# Side-chain chemistry at a nanobody interface with ClpS

The site addressed on ClpS, the bacterial ATP-dependent Clp protease adapter protein, posed a mixed chemical problem. Its loops placed a phenylalanine and a proline among acidic side chains and polar backbone groups, so a binder had to cover hydrophobic surface while accommodating neighbours that are costly to remove from water. The binder was a nanobody of 117 residues. All structures and binding outcomes described here were computed, not measured.

Target sequence: MSGNNDRREDGSLLTRKRSKTRRPSRFKVLLHNDDFTSMEFVVAVLQQIFHMEGGRATQVMLQVHNTGIGVAGIYPHSIAETKVTQVLSAARRSEHPLQCSMEPE

Starting nanobody: QLQLVESGGGLVQAGGSLRLSCTASGSSDGMGWFRQGPGKEREFVAVIRVSSGITYYVDSVKGRFTISRDNAKNTLYLQMNSLKSEDTAVYYCAAAIRRGSSIDDYWGKGTRVTVSS

Here is the predicted structure of the unmutated complex.
């Protein structure tokens, strides 16, 4: 006999309807300009960690350099956290102050 | 050639405060503080973009350290509060000048900060 399922056997039981609360499912990963991190390092990060082709990596690097911030990718929460950690670790090994953050899409 | 002269280092008890200063001989695009603890690699502490005033900190000092700059004097400051033994290091002032597609870095000689428990 299958286990007892949670049966709402009484049709009068109100299953609490979940409010329309949107939980972000995807997160932007952002690179921030600091004026110390070399442009070449930013391109290398975008290619190696974010798997960008060279032309697109250069465009995103220029956005970071010229506007102060650039979107490196959009991922589910756990992957975005991993990308942020990878960038910060790589920057510290290379003595760069490059900052990386994530925020909901 | 840009010259950077740090001052304000010293011995301080844990929980105490210290203010570092760095006077630059000219202007730059970015300035910052880096540190190297005994037997460790150098790490950034805080940087500031000169034109915008936007600042960034390493996570371990957020809420305790404040970077600031007096633009008229080309002087950079680091206010260090709630100091911990882990903050013991030689602190280096740095400046960056953007040259087209490259960045020229300039470094001071460093000032020693020792935090006693």
């Amino acid at each position: 006999m299958s286990g007892n399922n949670d049966r709402r056997e009484d049709g009068s039981l109100l299953t609490r309807k979940r409010s329309k609360t949107r939980r972000p499912s995807r997160f932007k990963v952002l690179l921030h300009n600091d004026d110390f991190t070399s442009m070449e390092f930013v391109v290398a990060v975008l290619q190696q960690i974010f798997h960008m082709e060279g032309g697109r990596a250069t465009q995103v690097m220029l956005q970071v350099h010229n506007t102060g911030i650039g979107v490196a990718g959009i991922y589910p929460h756990s992957i975005a956290e991993t990308k942020v950690t990878q960038v910060l670790s790589a920057a510290r090994r290379s003595e760069h102050p490059l900052q990386c953050s994530m925020e909901p899409e | 050639q840009l010259q950077l002269v740090e001052s304000g280092g010293g011995l301080v008890q844990a929980g105490g405060s210290l203010r570092l200063s760095c006077t630059a001989s000219g202007s730059s695009d970015g300035m910052g503080w880096f540190r190297q603890g005994p037997g460790k690699e150098r790490e950034f502490v805080a940087v500031i973009r000169v034109s915008s005033g936007i600042t960034y900190y390493v996570d371990s000092v957020k809420g305790r350290f404040t970077i600031s700059r007096d633009n008229a004097k080309n002087t950079l400051y680091l206010q260090m509060n709630s100091l911990k033994s882990e903050d013991t290091a030689v602190y280096y002032c740095a400046a960056a000048i953007r040259r087209g597609s490259s960045i020229d870095d300039y470094w001071g000689k460093g000032t020693r900060v020792t935090v006693s428990s």

Numbering is sequential along each chain rather than by an antibody scheme, and residues belong to the nanobody unless marked as target or ClpS. Initially, F34, V47, A94 and A96 surrounded target F36, while F34, F44 and V47 met target P97. R42 and R49 formed salt bridges with target E95 and D35, respectively. Y56 lay against target H32, D34 and Q99, and R98 hydrogen-bonded to target H65. Each candidate was built on and compared with the baseline, the best design up to that point.

## The target's aspartate pair and neighbouring phenylalanine

R49A+A94W+A95W reduced predicted target engagement. The candidate gave up the salt bridge to target D35, introduced two bulky rings near target F36, and could not be placed reliably on ClpS. Lost charge, crowding or both may have been responsible.

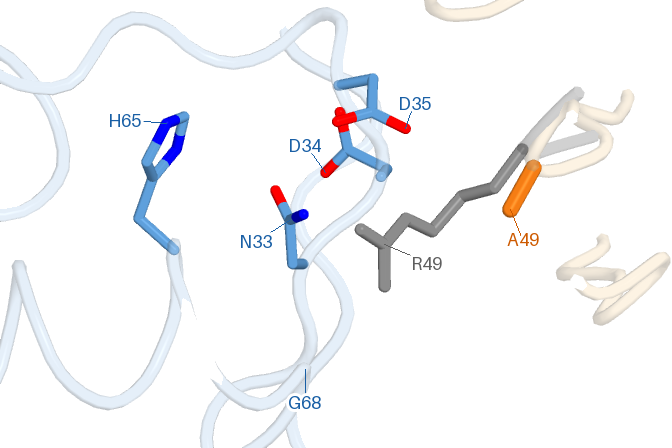
R49A overlaid on the earlier pose near target D34 and D35, with the old side chain gray, the new one orange and target residues blue. Only one of the repeated predictions is pictured each time, with dashes for its possible hydrogen bonds; the text follows the consensus of the predictions, so the two can differ.

With R49L alone, predicted affinity worsened. Arginine had rested against target D34 and D35, and the leucine candidate had no dependable binding mode. A hydrocarbon side chain presumably offered too little to this acidic pair.

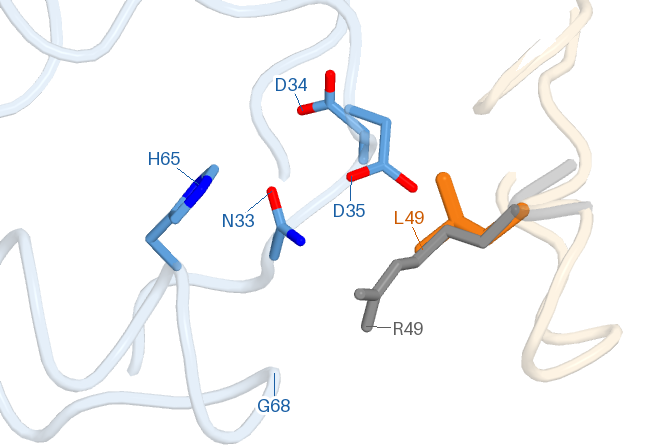
R49L overlaid on the earlier pose beside target N33, D34 and D35.

A94L was predicted to impair binding. Alanine already touched the ring of target F36, and with leucine the nanobody's placement became uncertain, suggesting little room for a larger group.

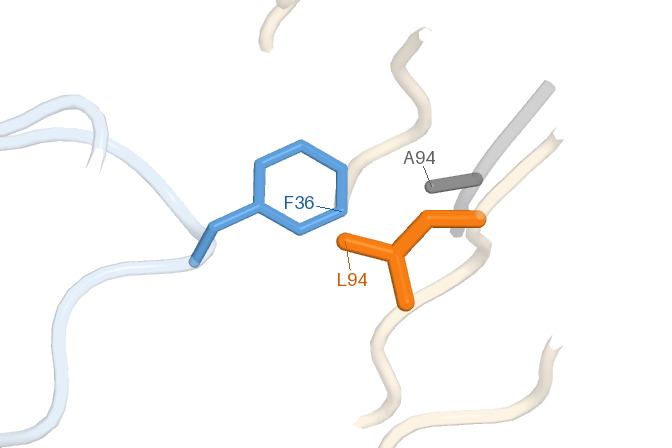
A94L beside target F36.

The R49H candidate was a worse predicted binder than the baseline. No reliable complex emerged. Histidine is shorter than arginine and mostly neutral, so it probably could not reproduce the ion pair with target D35.

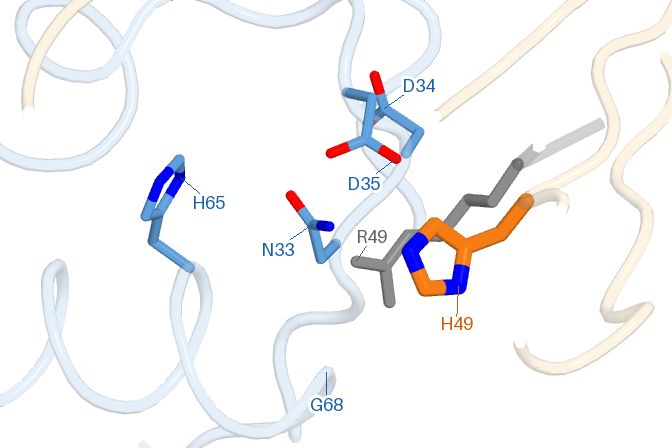
R49H near target N33, D34 and D35.

R49H+D105R greatly improved modelled engagement and became the baseline. H49 hydrogen-bonded to target D35, and whereas D105 had only grazed target F36, R105 hydrogen-bonded to its backbone. Because R49H alone had been unfavourable, the gain pointed to D105R, which plausibly helped by replacing a negative charge with a long hydrogen-bond donor near an acidic surface.

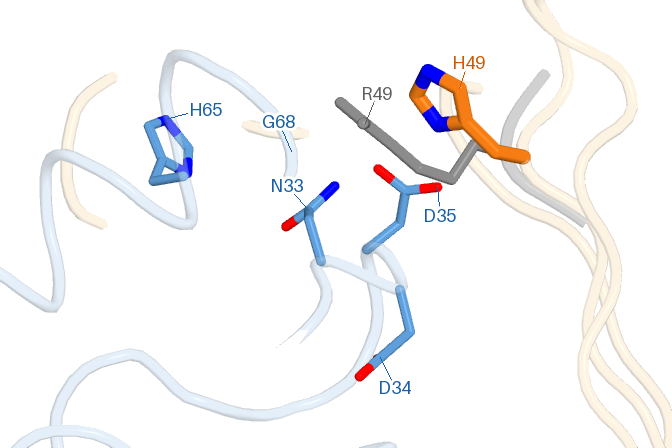
R49H in the paired candidate, with target D34, D35 and H65.

## The long binding loop and the target surface around M39

After S101G+I103Y, computed affinity fell sharply. Position 101 remained at the margin near target M39, while Y103 pressed against target D35 through S38, which isoleucine had only skimmed. R105 gained a hydrogen bond to target H96, and A96 lost contact with target D35. These mostly closer contacts did not explain the decline.

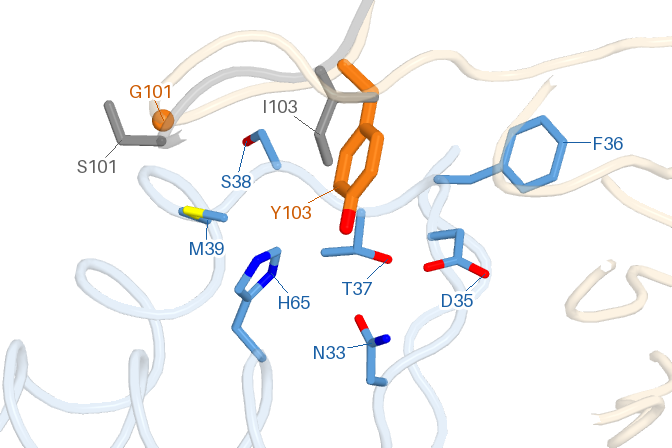
I103Y and S101G with target D35 through M39.

A96W+G100E was predicted to impair binding severely. A96 had fitted against target D35 and F36, G100 had brushed target M39 and H65, and the candidate lacked a trustworthy pose. Tryptophan may have overfilled the space, or glutamate may have added unwelcome charge and restricted the loop.

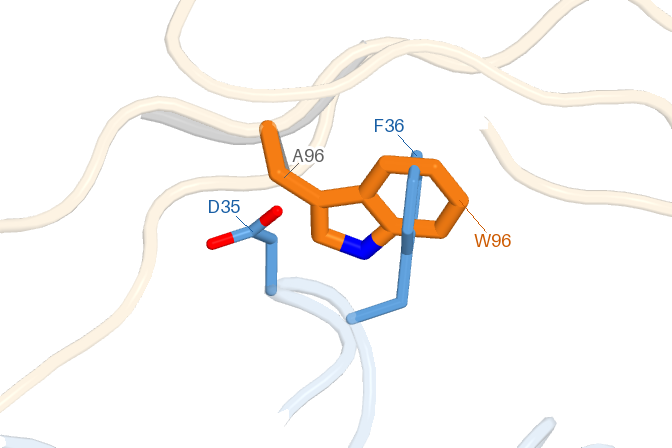
A96W overlaid on the earlier pose beside target D35 and F36.

The S102T candidate was a better predicted binder and was carried forward. Serine and threonine both made only glancing contact with target M39, so the interface offered no explanation. The branched threonine might have favoured a useful loop conformation.

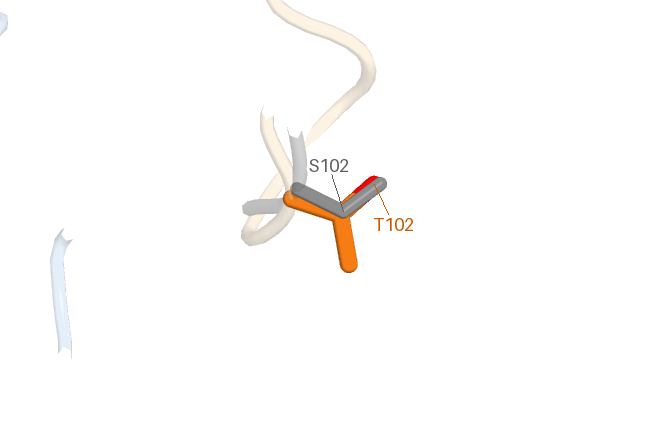
S102T, with no target residue close enough to be drawn.

R98Y+T102E strongly reduced predicted engagement. R98 had lain against target M39 and hydrogen-bonded to target N66 and the backbone of target H65. Tyrosine instead bonded to target D35 while still touching target H65, and E102 found no consistent partner. The nanobody shifted, parting Y56 from target D34. Although E41 no longer sat near the like-charged target E95, the more negative loop may have suited the site poorly.

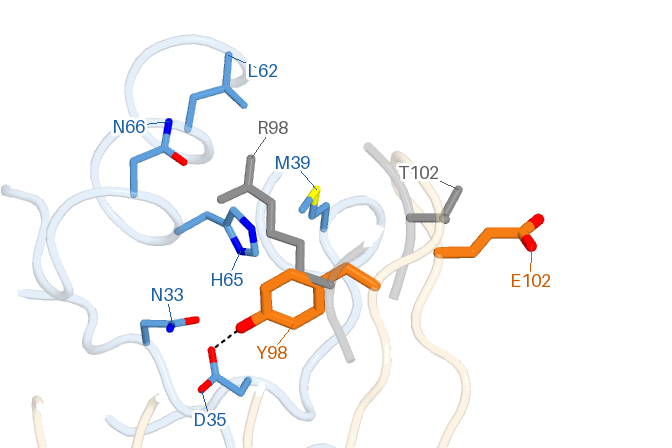
R98Y and T102E with target D35, M39, H65 and N66.

With M31V+A96V+R98L, expected affinity was much worse. M31 had been marginal to target F36, whereas A96 had sat directly against it, and leucine could not supply the hydrogen bonds of R98. The complex was too uncertain to interpret, and no single edit could be blamed.

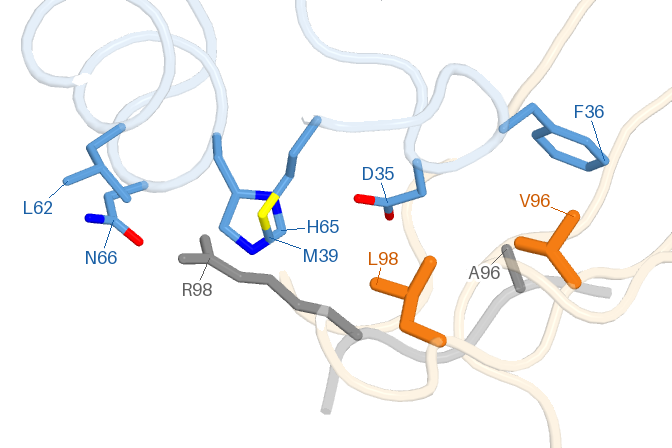
R98L and A96V with target D35, F36, M39 and H65.

A96V+I103V was expected to weaken binding greatly. V96 kept contact with target F36 but lost target D35, and V103 settled on target S38 in place of a broad, light contact. R98 moved from target M39 and the target H65 backbone toward target D35, while Y56 gained a bond to the target N33 backbone. Extra bulk at 96 may have disturbed the loop, although that edit was not isolated.

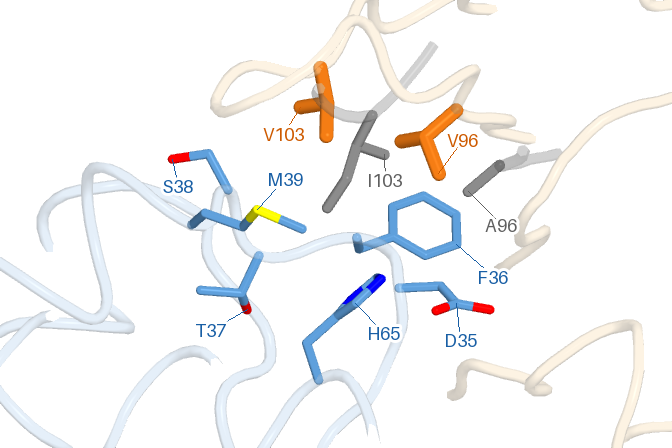
I103V and A96V with target D35, F36 and S38.

The T102E+I103N+R105K candidate bound far less well than the baseline in the prediction. E102 took up contact with target M39 as R98 lost it, N103 bonded to the target D35 backbone, and K105 preserved arginine's interactions with target F36. The contacts did not account for so large a loss, though the added acid was a possible cause.

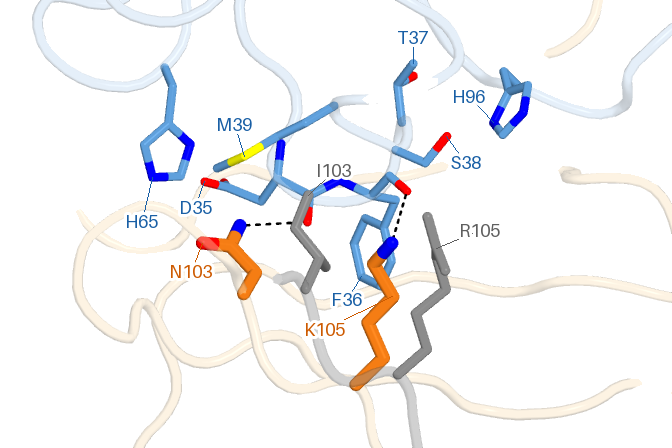
R105K and I103N with target D35, F36 and H96.

## The target loop from H32 to T37

H49R improved predicted engagement, and the restored arginine joined the baseline. Histidine had reached only target D35, whereas arginine extended along target N33, D34 and D35 and re-formed the salt bridge. D29 also met target D35 as A96 withdrew from it. Length and positive charge thus appeared useful here even with R105 present.

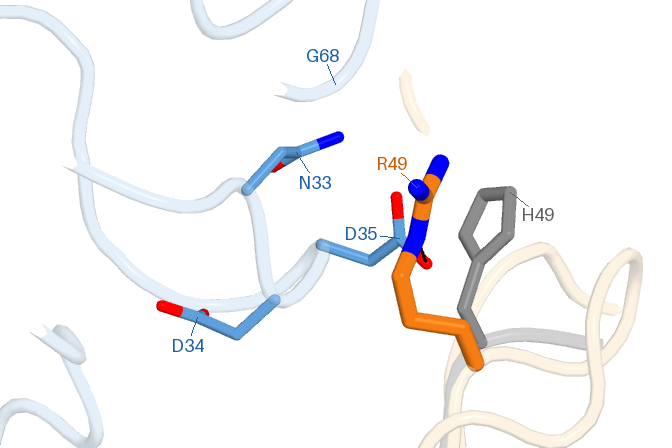
H49R beside target N33, D34 and D35.

After R49S, modelled affinity dropped steeply. Serine still hydrogen-bonded to target D35, but the salt bridge and the packing along the target loop disappeared, as did the contact of D29 with target D35. A neutral hydrogen bond seemed an inadequate substitute.

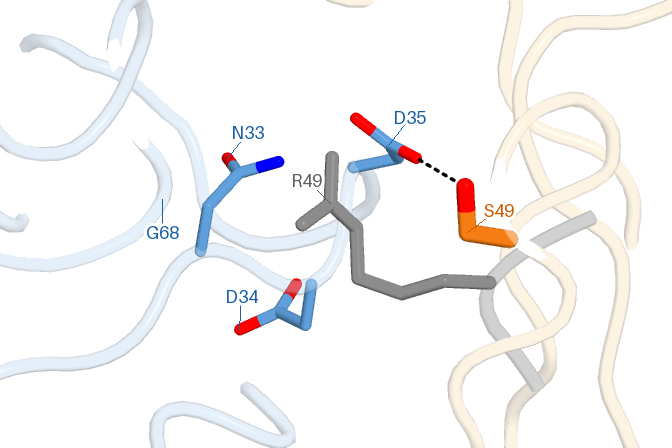
R49S beside target N33, D34 and D35.

R49T+A96W+R105L was predicted to damage binding heavily. It removed the arginines that held target D35 and the target F36 backbone, and put a large ring where alanine had met target F36. No credible pose remained, and the three effects could not be separated.

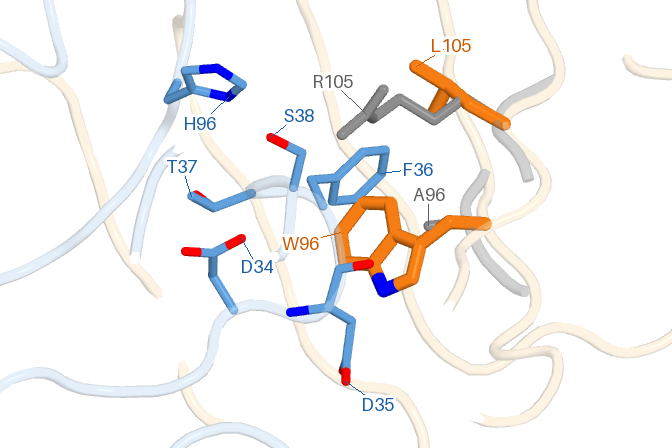
R105L and A96W overlaid on the earlier pose near target D35, F36 and H96.

The M31I+Y56S+A96H candidate was a much poorer predicted binder. Serine lacked the aromatic face that had covered target H32, D34 and Q99, while the other edits reshaped the surroundings of target F36. Any of them could have contributed, as the binding geometry was left unresolved.

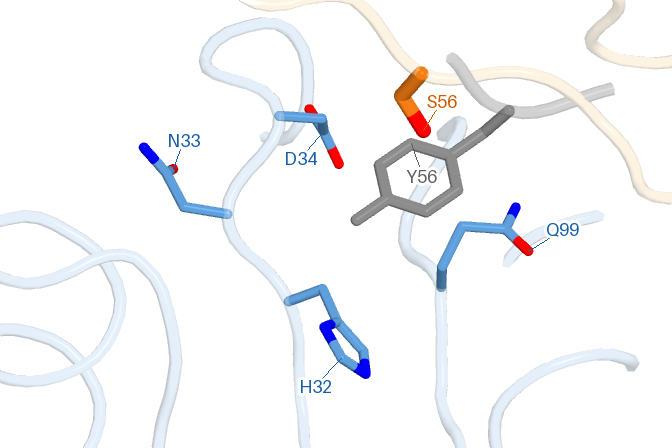
Y56S with target H32, D34 and Q99.

R99S+I103T+D104E improved computed engagement, and all three edits were kept. Positions 99 and 104 had no lasting target contact before or after, and T103 retained target F36 while releasing target D35. R98 left target M39 and N66, lay against target D35, and hydrogen-bonded to that residue's backbone and to target N33. The smaller threonine may have made room for this move, but no edit was tested separately.

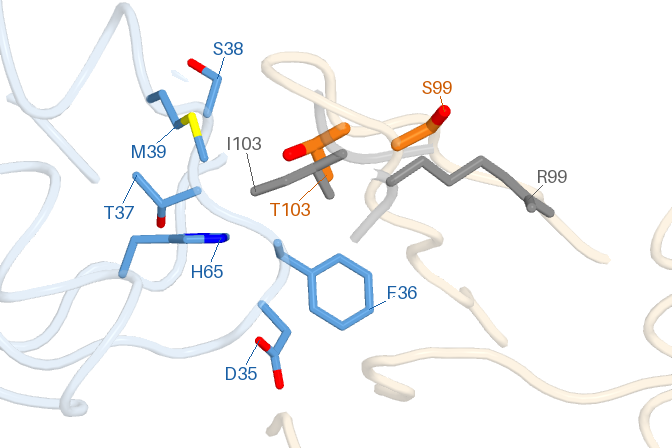
I103T and R99S with target D35, F36 and H65.

With R49I, predicted affinity worsened. Isoleucine still touched target D34 and D35 but could not pair with their charges. R98 formed a salt bridge with target D35 instead, which may have compensated in part.

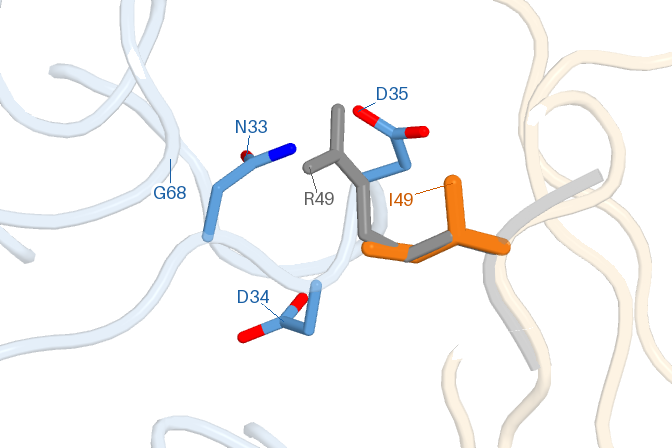
R49I beside target N33, D34 and D35.

## The interface as a whole

The best design carried R99S+S102T+I103T+D104E+D105R relative to the start. It had a confidently modelled interface and was predicted to bind far better than the starting nanobody.

Final nanobody: QLQLVESGGGLVQAGGSLRLSCTASGSSDGMGWFRQGPGKEREFVAVIRVSSGITYYVDSVKGRFTISRDNAKNTLYLQMNSLKSEDTAVYYCAAAIRSGSTTERYWGKGTRVTVSS

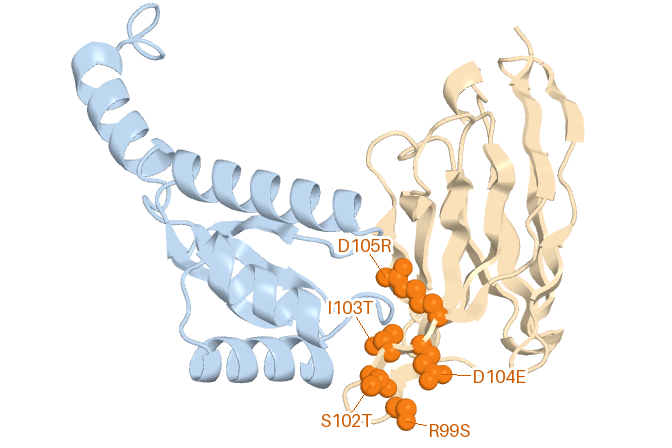
The final complex, with ClpS pale blue, the nanobody pale orange and side chains that differ from the start as orange spheres.

The predictions favoured a close hydrophobic fit around target F36, bordered by arginines. F34, V47, A94, A96, T103 and R105 enclosed that residue, F44 and V47 covered target P97, Y56 lay over target H32, D34 and Q99, and R42 paired with target E95. Of these, F34, R42, F44 and V47 were never varied, so their importance was inferred from contacts alone.

The clearest preferences were for arginine at 49, spanning target N33 to D35, and arginine at 105, which finally bonded to target H96 and the backbones of target F36 and E95. R98 supplied further hydrogen bonds around target D35 and H65, although it was replaced only alongside other edits. Threonine was preferred to serine at 102 for no evident interfacial reason.

The predictions disfavoured shorter, neutral side chains at 49 and leucine at 94. They also disfavoured every combination that enlarged A96 or put glutamate at 100 or 102. Overall, they pointed to keeping the alanines facing target F36 and using long, positively charged hydrogen-bond donors against the acids and backbone around it.